The target is the toxin RelE from Clostridia.

Target sequence: MRWTVKWFPEAVDNLENLDKSERKKVLKAALKLETDPLRYGKPLGEKLGLDLVGLRKINIQRYRLIYLPKEETVFVAVVAVGKREGLRVYKTAAKRIAEYRELTNNELKKLAGLLK

Starting nanobody sequence: QVQLQESGGGLVQPGGSLRLSCAASGFTFSDSNMYWVRQAPEKGLEWVSTISANGNITYYKDSVKGRFTVSRDNAKNTLYLQMNSLKPEDAAQYYCAKQLIDGFFIDIYFMENMYRGQGTQVTVSS

Predicted structure:
């Protein structure tokens, strides 16, 4: 089964701000998510006061790629890309996913099916 | 057939302002998230801004936050980009864009294959 990899708009900006060589490495790692995103990365959970349940990560040297697999629709959303500098990339991902979940809850009647 | 037509580009000095417009037809504009992307000479396509279908949610690349404002008028099927405090690095061909399959997330592998118009040129020179 092949998963479609999609990106949060702000994650696209994260990618575009990397230098060319790092961008290539991140994109190569993201391609692997097309095959088995539930095995390839490592799961994240509720840790250090952050709600990261459902999110997974890939380590790419000094960078982290944080993603959300959506099993019902067989796609993966890349939430954030950032250096491993304390908890920064995880806080960024938690903020983005919380905002996305809020949008989904408030717009379900008007946006039904946009993500499916 | 999806049709997008950008206008409003031009030549401005650094610090100047431009307002881009995009006329949309051939799809239900009010149901579609819309995007501004740009391409400078000898560079790849770059994401600039996203606006949700109802216009309530906007995203910007970091380098344009506070200077650019995306908006839409769903009654007129028109997308806008107000660009203030323009810098030489903002000079590019600007495109109004829509993904082939509507959705909140961006398909980075097919970004070059998004529906987009002919673009409008923004030139910033002192």

All structures and outcomes here are computed by a predictive model, not measured.

The first round puts leucine in place of Ile106 and serine in place of Asp107, both in the binder's CDR3 loop. Ile106 forms a backbone-to-backbone hydrogen bond with the target's Trp7 and rests against its Pro9 and Val12, while Asp107 grazes its Val5 and Lys6. Following these mutations, the target is predicted to be bound far more weakly than by the parent, the best design so far. The model cannot place the variant reliably, and this round alone cannot separate the two effects.

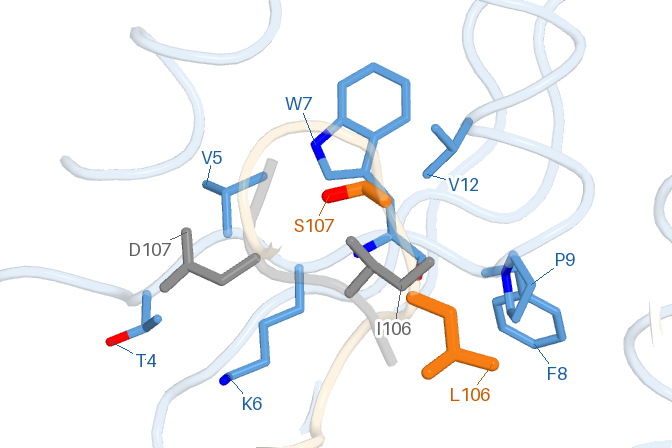
Leucine and serine in place of Ile106 and Asp107, overlaid on the parent's pose, with old side chains gray, new ones orange and target residues, including Lys6, Trp7 and Pro9, blue. Throughout, dashed lines are the polar contacts of just the one model drawn; the description keeps to bonds found in a majority of the models.

Round two returns to the starting design and tries leucine in place of Ile106 alone. By the model's reckoning, this variant is a far weaker binder than the parent, with no dependable binding position. Leucine is just as hydrophobic as isoleucine but branches one carbon farther out, so shape probably matters. Isoleucine also favors an extended backbone, which may support the hydrogen bond to target Trp7.

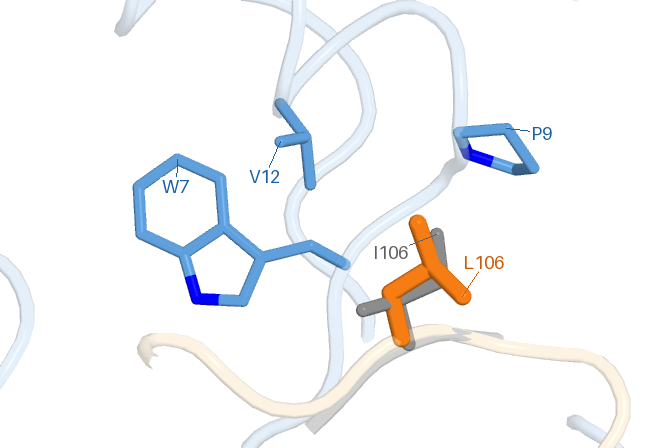
Leucine in place of Ile106, beside target Trp7, Pro9 and Val12.

Next comes methionine in place of Tyr109, a CDR3 residue that only brushes the target's Leu31 and Glu34. My guess from the prediction is that this weakens binding, so the parent stays. The variant has no reliable placement, and such faint original contacts do not explain the loss.

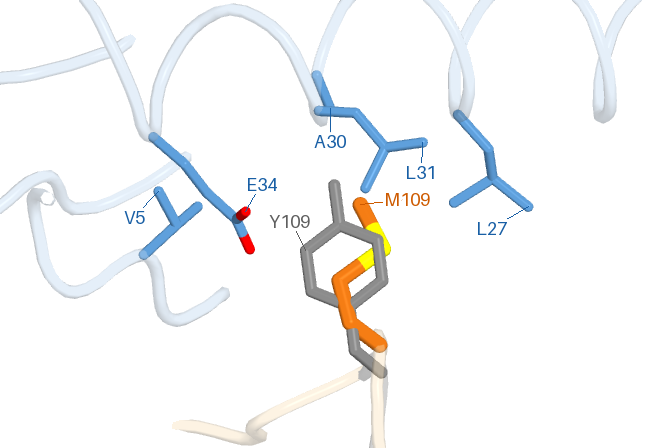
Methionine in place of Tyr109, near target Leu27, Leu31 and Glu34.

Round four combines threonine in place of Tyr109 with serine in place of Asp102, a CDR3 residue in glancing contact with target Leu114. My read on the pair is a large predicted loss in affinity. No trustworthy complex emerges, and either mutation could be responsible.

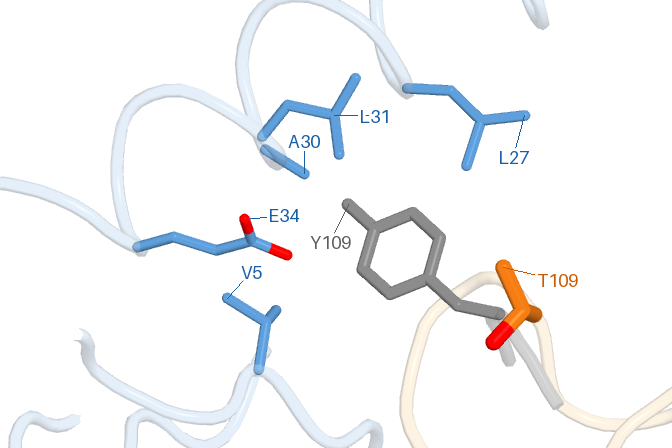
Threonine in place of Tyr109, overlaid on the parent's pose near target Leu31 and Glu34.

Round five puts phenylalanine in place of Tyr59 in CDR2 and arginine in place of Phe105 in CDR3. Tyr59 lies against the target's Pro9 and Glu10, and Phe105 nestles among its Lys6, Trp7, Phe8, Phe75, Ala77 and Tyr100. With both mutations, the binder is expected to be far poorer than the parent, and its position becomes uncertain. Burying a charge in that largely aromatic pocket is plausibly costly, though losing the tyrosine hydroxyl may also contribute.

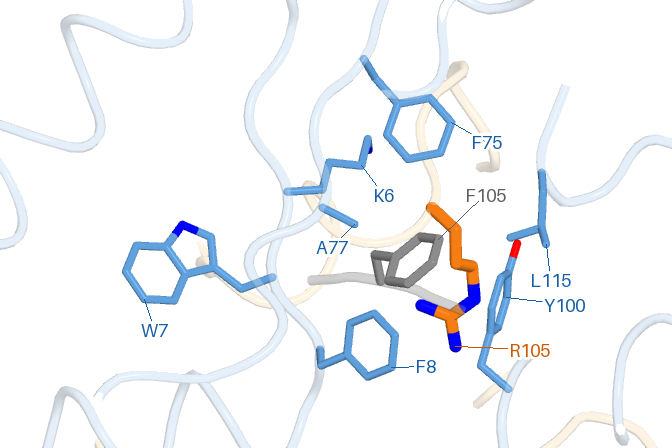
Arginine in place of Phe105, overlaid on the parent's pose among target Phe8, Phe75 and Tyr100.

Round six tries tyrosine in place of Phe105, adding just a hydroxyl to the binder's ring in that pocket. The nanobody carrying it falls far short of the parent in predicted binding. The model finds no convincing fit, which suggests that the pocket lacks either room or a hydrogen-bond partner for the hydroxyl.

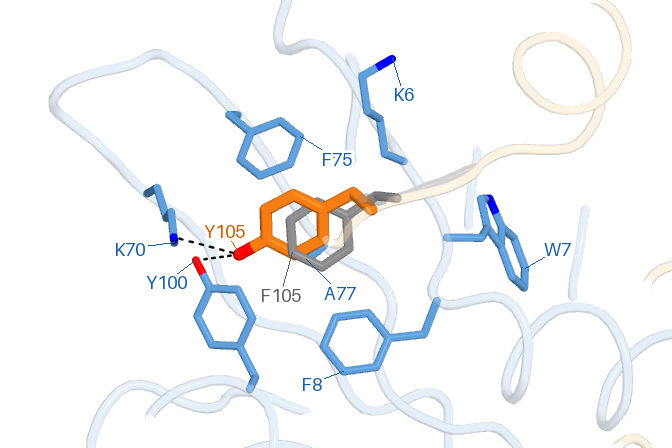
Tyrosine in place of Phe105, among target Phe8, Phe75, Ala77 and Tyr100.

Round seven, still on the starting design, puts aspartate in place of Gly103, a CDR3 residue with no consistent target contact. With this mutation, the target is predicted to be bound better than by the parent. The new carboxylate forms a salt bridge with target Lys6, on the strand that binder Phe105 and Ile106 already engage. That charge pair probably helps secure the loop, and Asp103 is carried forward.

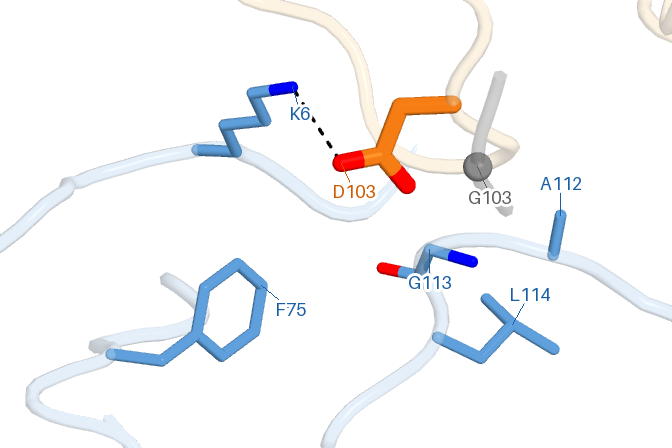
Aspartate in place of Gly103, near target Lys6, Phe75 and Leu114.

Round eight gives the new parent tryptophan in place of Tyr59, which here leans on target Glu10, and lysine in place of Asp103, the partner of target Lys6. The model rates this variant a much weaker binder and cannot settle on a complex. Lysine would turn the salt bridge into a repulsion, and tryptophan may crowd the target's helix, but neither effect is isolated.

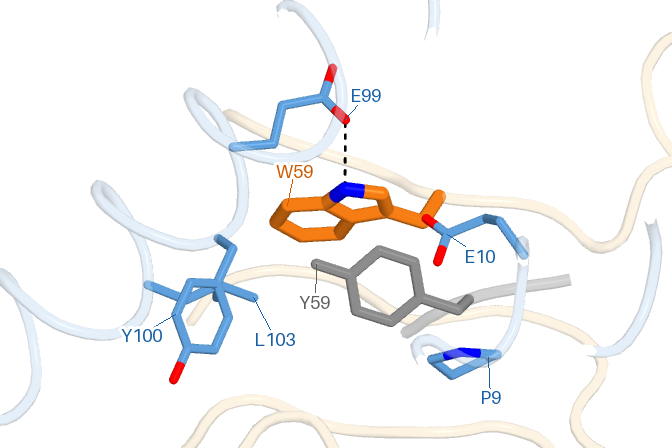
Tryptophan in place of Tyr59, near target Pro9, Glu10 and Tyr100.

Round nine revisits leucine in place of Ile106, now with Asp103 in the binder. The isoleucine still meets target Trp7, Pro9 and Val12. Going by the prediction, I expect the mutation to weaken binding greatly. Placement is again unreliable, so the nearby aspartate apparently cannot compensate for the altered shape.

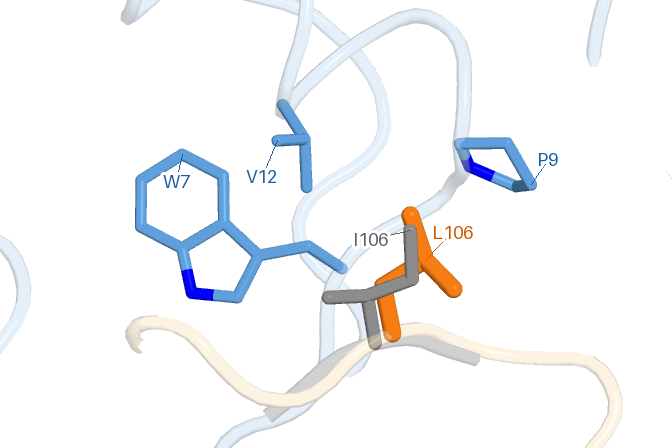
Leucine in place of Ile106, with target Trp7, Pro9 and Val12.

Round ten pairs leucine in place of Asn56, a CDR2 residue that skims target Glu107, with tyrosine in place of Phe105, the binder's ring in the aromatic pocket. I read the computed result as a steep drop in affinity. There is no dependable structure to inspect. The tyrosine was enough for a large loss in round six, so this says little about the leucine.

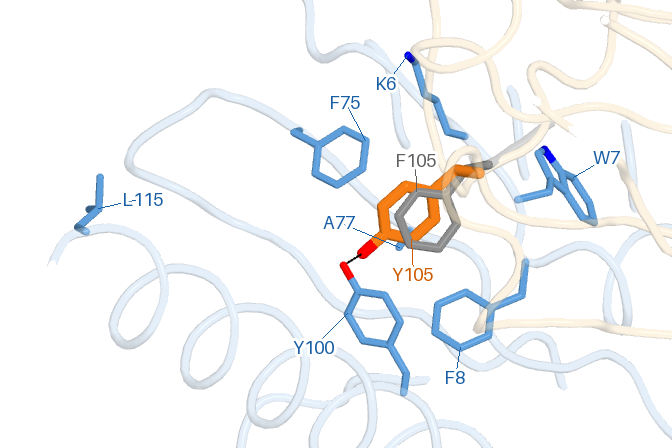
Tyrosine in place of Phe105, surrounded by target Trp7, Phe8, Phe75 and Tyr100.

Round eleven introduces arginine in place of Met111, a CDR3 residue lightly touching target Val12 and Glu16. Arginine here makes for what is likely, on the model's evidence, a far poorer binder than the parent. One might expect it to pair with the glutamate, but no reliable complex appears. The methionine's sparse contacts do not explain so large an effect; perhaps it helps the loop hold its shape.

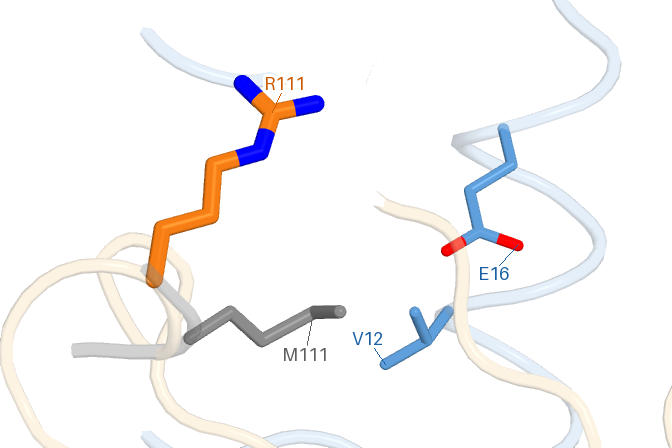
Arginine in place of Met111, overlaid on the parent's pose beside target Val12 and Glu16.

Round twelve puts valine in place of Asn54 in CDR2 and leucine in place of Ile106 in CDR3. The asparagine hydrogen-bonds to target Glu107, and the isoleucine holds target Trp7, Pro9 and Val12. The nanobody carrying both greatly underperforms the parent in modelled binding and cannot be positioned with confidence. Given the earlier rounds, the leucine could account for this alone.

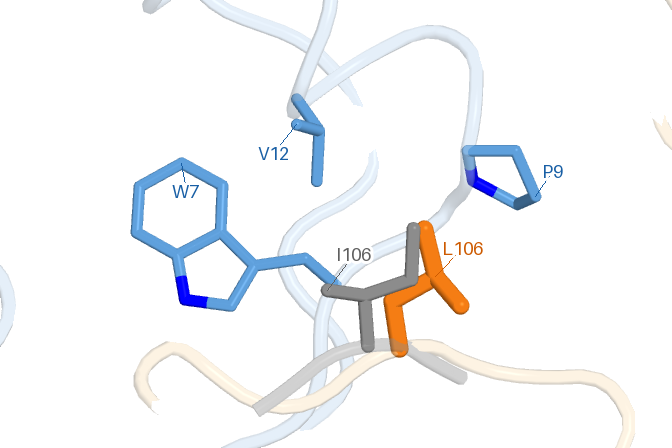
Leucine in place of Ile106, next to target Trp7, Pro9 and Val12.

Round thirteen combines valine in place of Asn54, the partner of target Glu107, with serine in place of Tyr109, which has no lasting target contact in this parent. After these mutations, the target is expected to be bound more tightly, and both are carried forward. Neither new residue steadily touches the target, and the target's Glu107 loses both the hydrogen bond and its packing with binder Ile57. The contacts therefore do not explain the gain, and neither mutation can take sole credit. Tyrosine at binder position 109 does appear dispensable in this background.

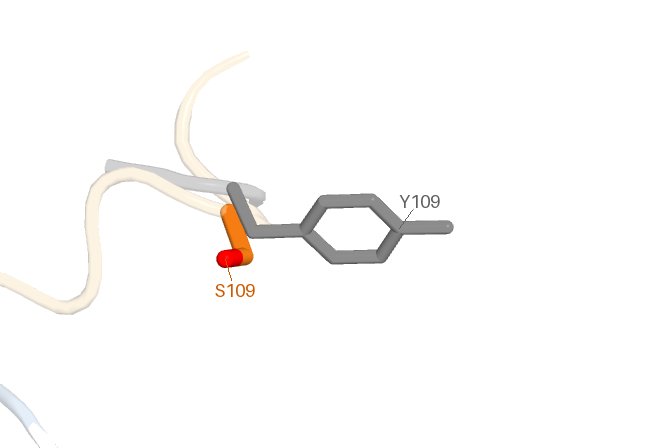
Serine in place of Tyr109, with no target residue close enough to draw.

Round fourteen tries glutamate in place of Ile101, a CDR3 residue without a steady partner on the target. As the model has it, the variant is a weaker binder than the parent, so isoleucine stays. The glutamate finds no partner either, leaving the cause unclear. A further negative charge beside binder Asp102 and Asp103 might unsettle the loop.

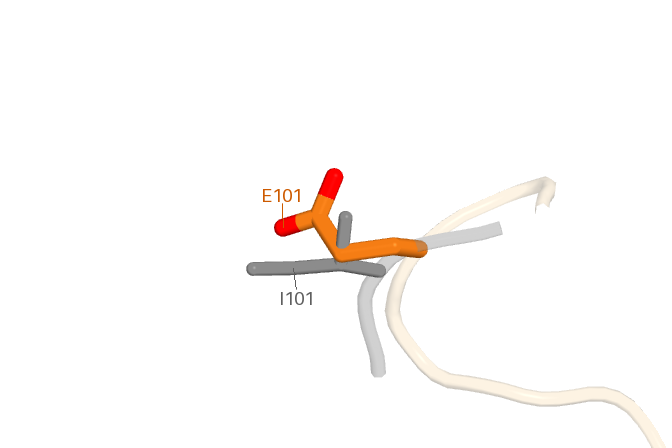
Glutamate in place of Ile101, with no target residue within drawing range.

Round fifteen puts asparagine in place of Gly55, a CDR2 residue that makes no sustained target contact. My expectation from the model is that this strengthens binding, and the mutation is kept. Asn55 only grazes target Leu103 and Lys110, but binder Val54 now rests on target Glu107, and the framework's Trp47 gains contact with target Glu10. Replacing a flexible glycine may help the binder sit more closely against these helices.

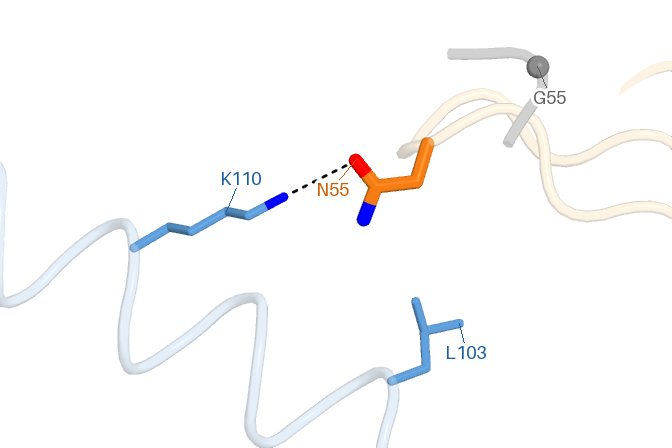
Asparagine in place of Gly55, near target Leu103 and Lys110, with the parent overlaid on the new pose.

The best design overall carries valine in place of Asn54, asparagine in place of Gly55, aspartate in place of Gly103 and serine in place of Tyr109. It is predicted to bind far better than the start, in a confidently modelled complex.

Final sequence: QVQLQESGGGLVQPGGSLRLSCAASGFTFSDSNMYWVRQAPEKGLEWVSTISAVNNITYYKDSVKGRFTVSRDNAKNTLYLQMNSLKPEDAAQYYCAKQLIDDFFIDISFMENMYRGQGTQVTVSS

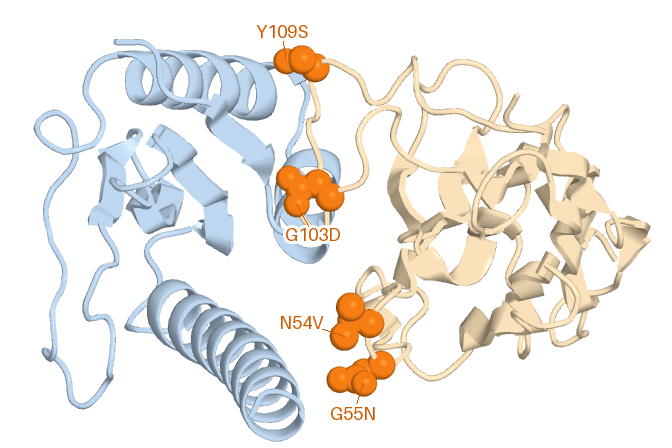
The final complex, with the target pale blue, the binder pale orange and side chains that differ from the start as orange spheres.

For this target, the predictions favor a closely fitted, hydrophobic CDR3 with an acidic edge. That means phenylalanine at binder position 105 for the aromatic pocket, isoleucine at 106 against target Trp7, Pro9 and Val12, and aspartate at 103 opposite target Lys6. Binder Phe104 and Ile108 extend the packing, while the framework's Trp47 covers the helix around target Pro9 and its Lys61 pairs with target Asp13 and Glu16, though none of these four is varied here. In CDR2, the favored design keeps Tyr59 against target Glu10 and has Asn55 beside Val54.

The predictions argue against leucine at binder position 106, tyrosine at 105, arginine at 111 and glutamate at 101. Positive charge at 103 or 105 also looks unfavorable, although that evidence comes only from paired mutations. Even conservative changes at the center of the interface carry large predicted costs, while the modelled gains come from its margins.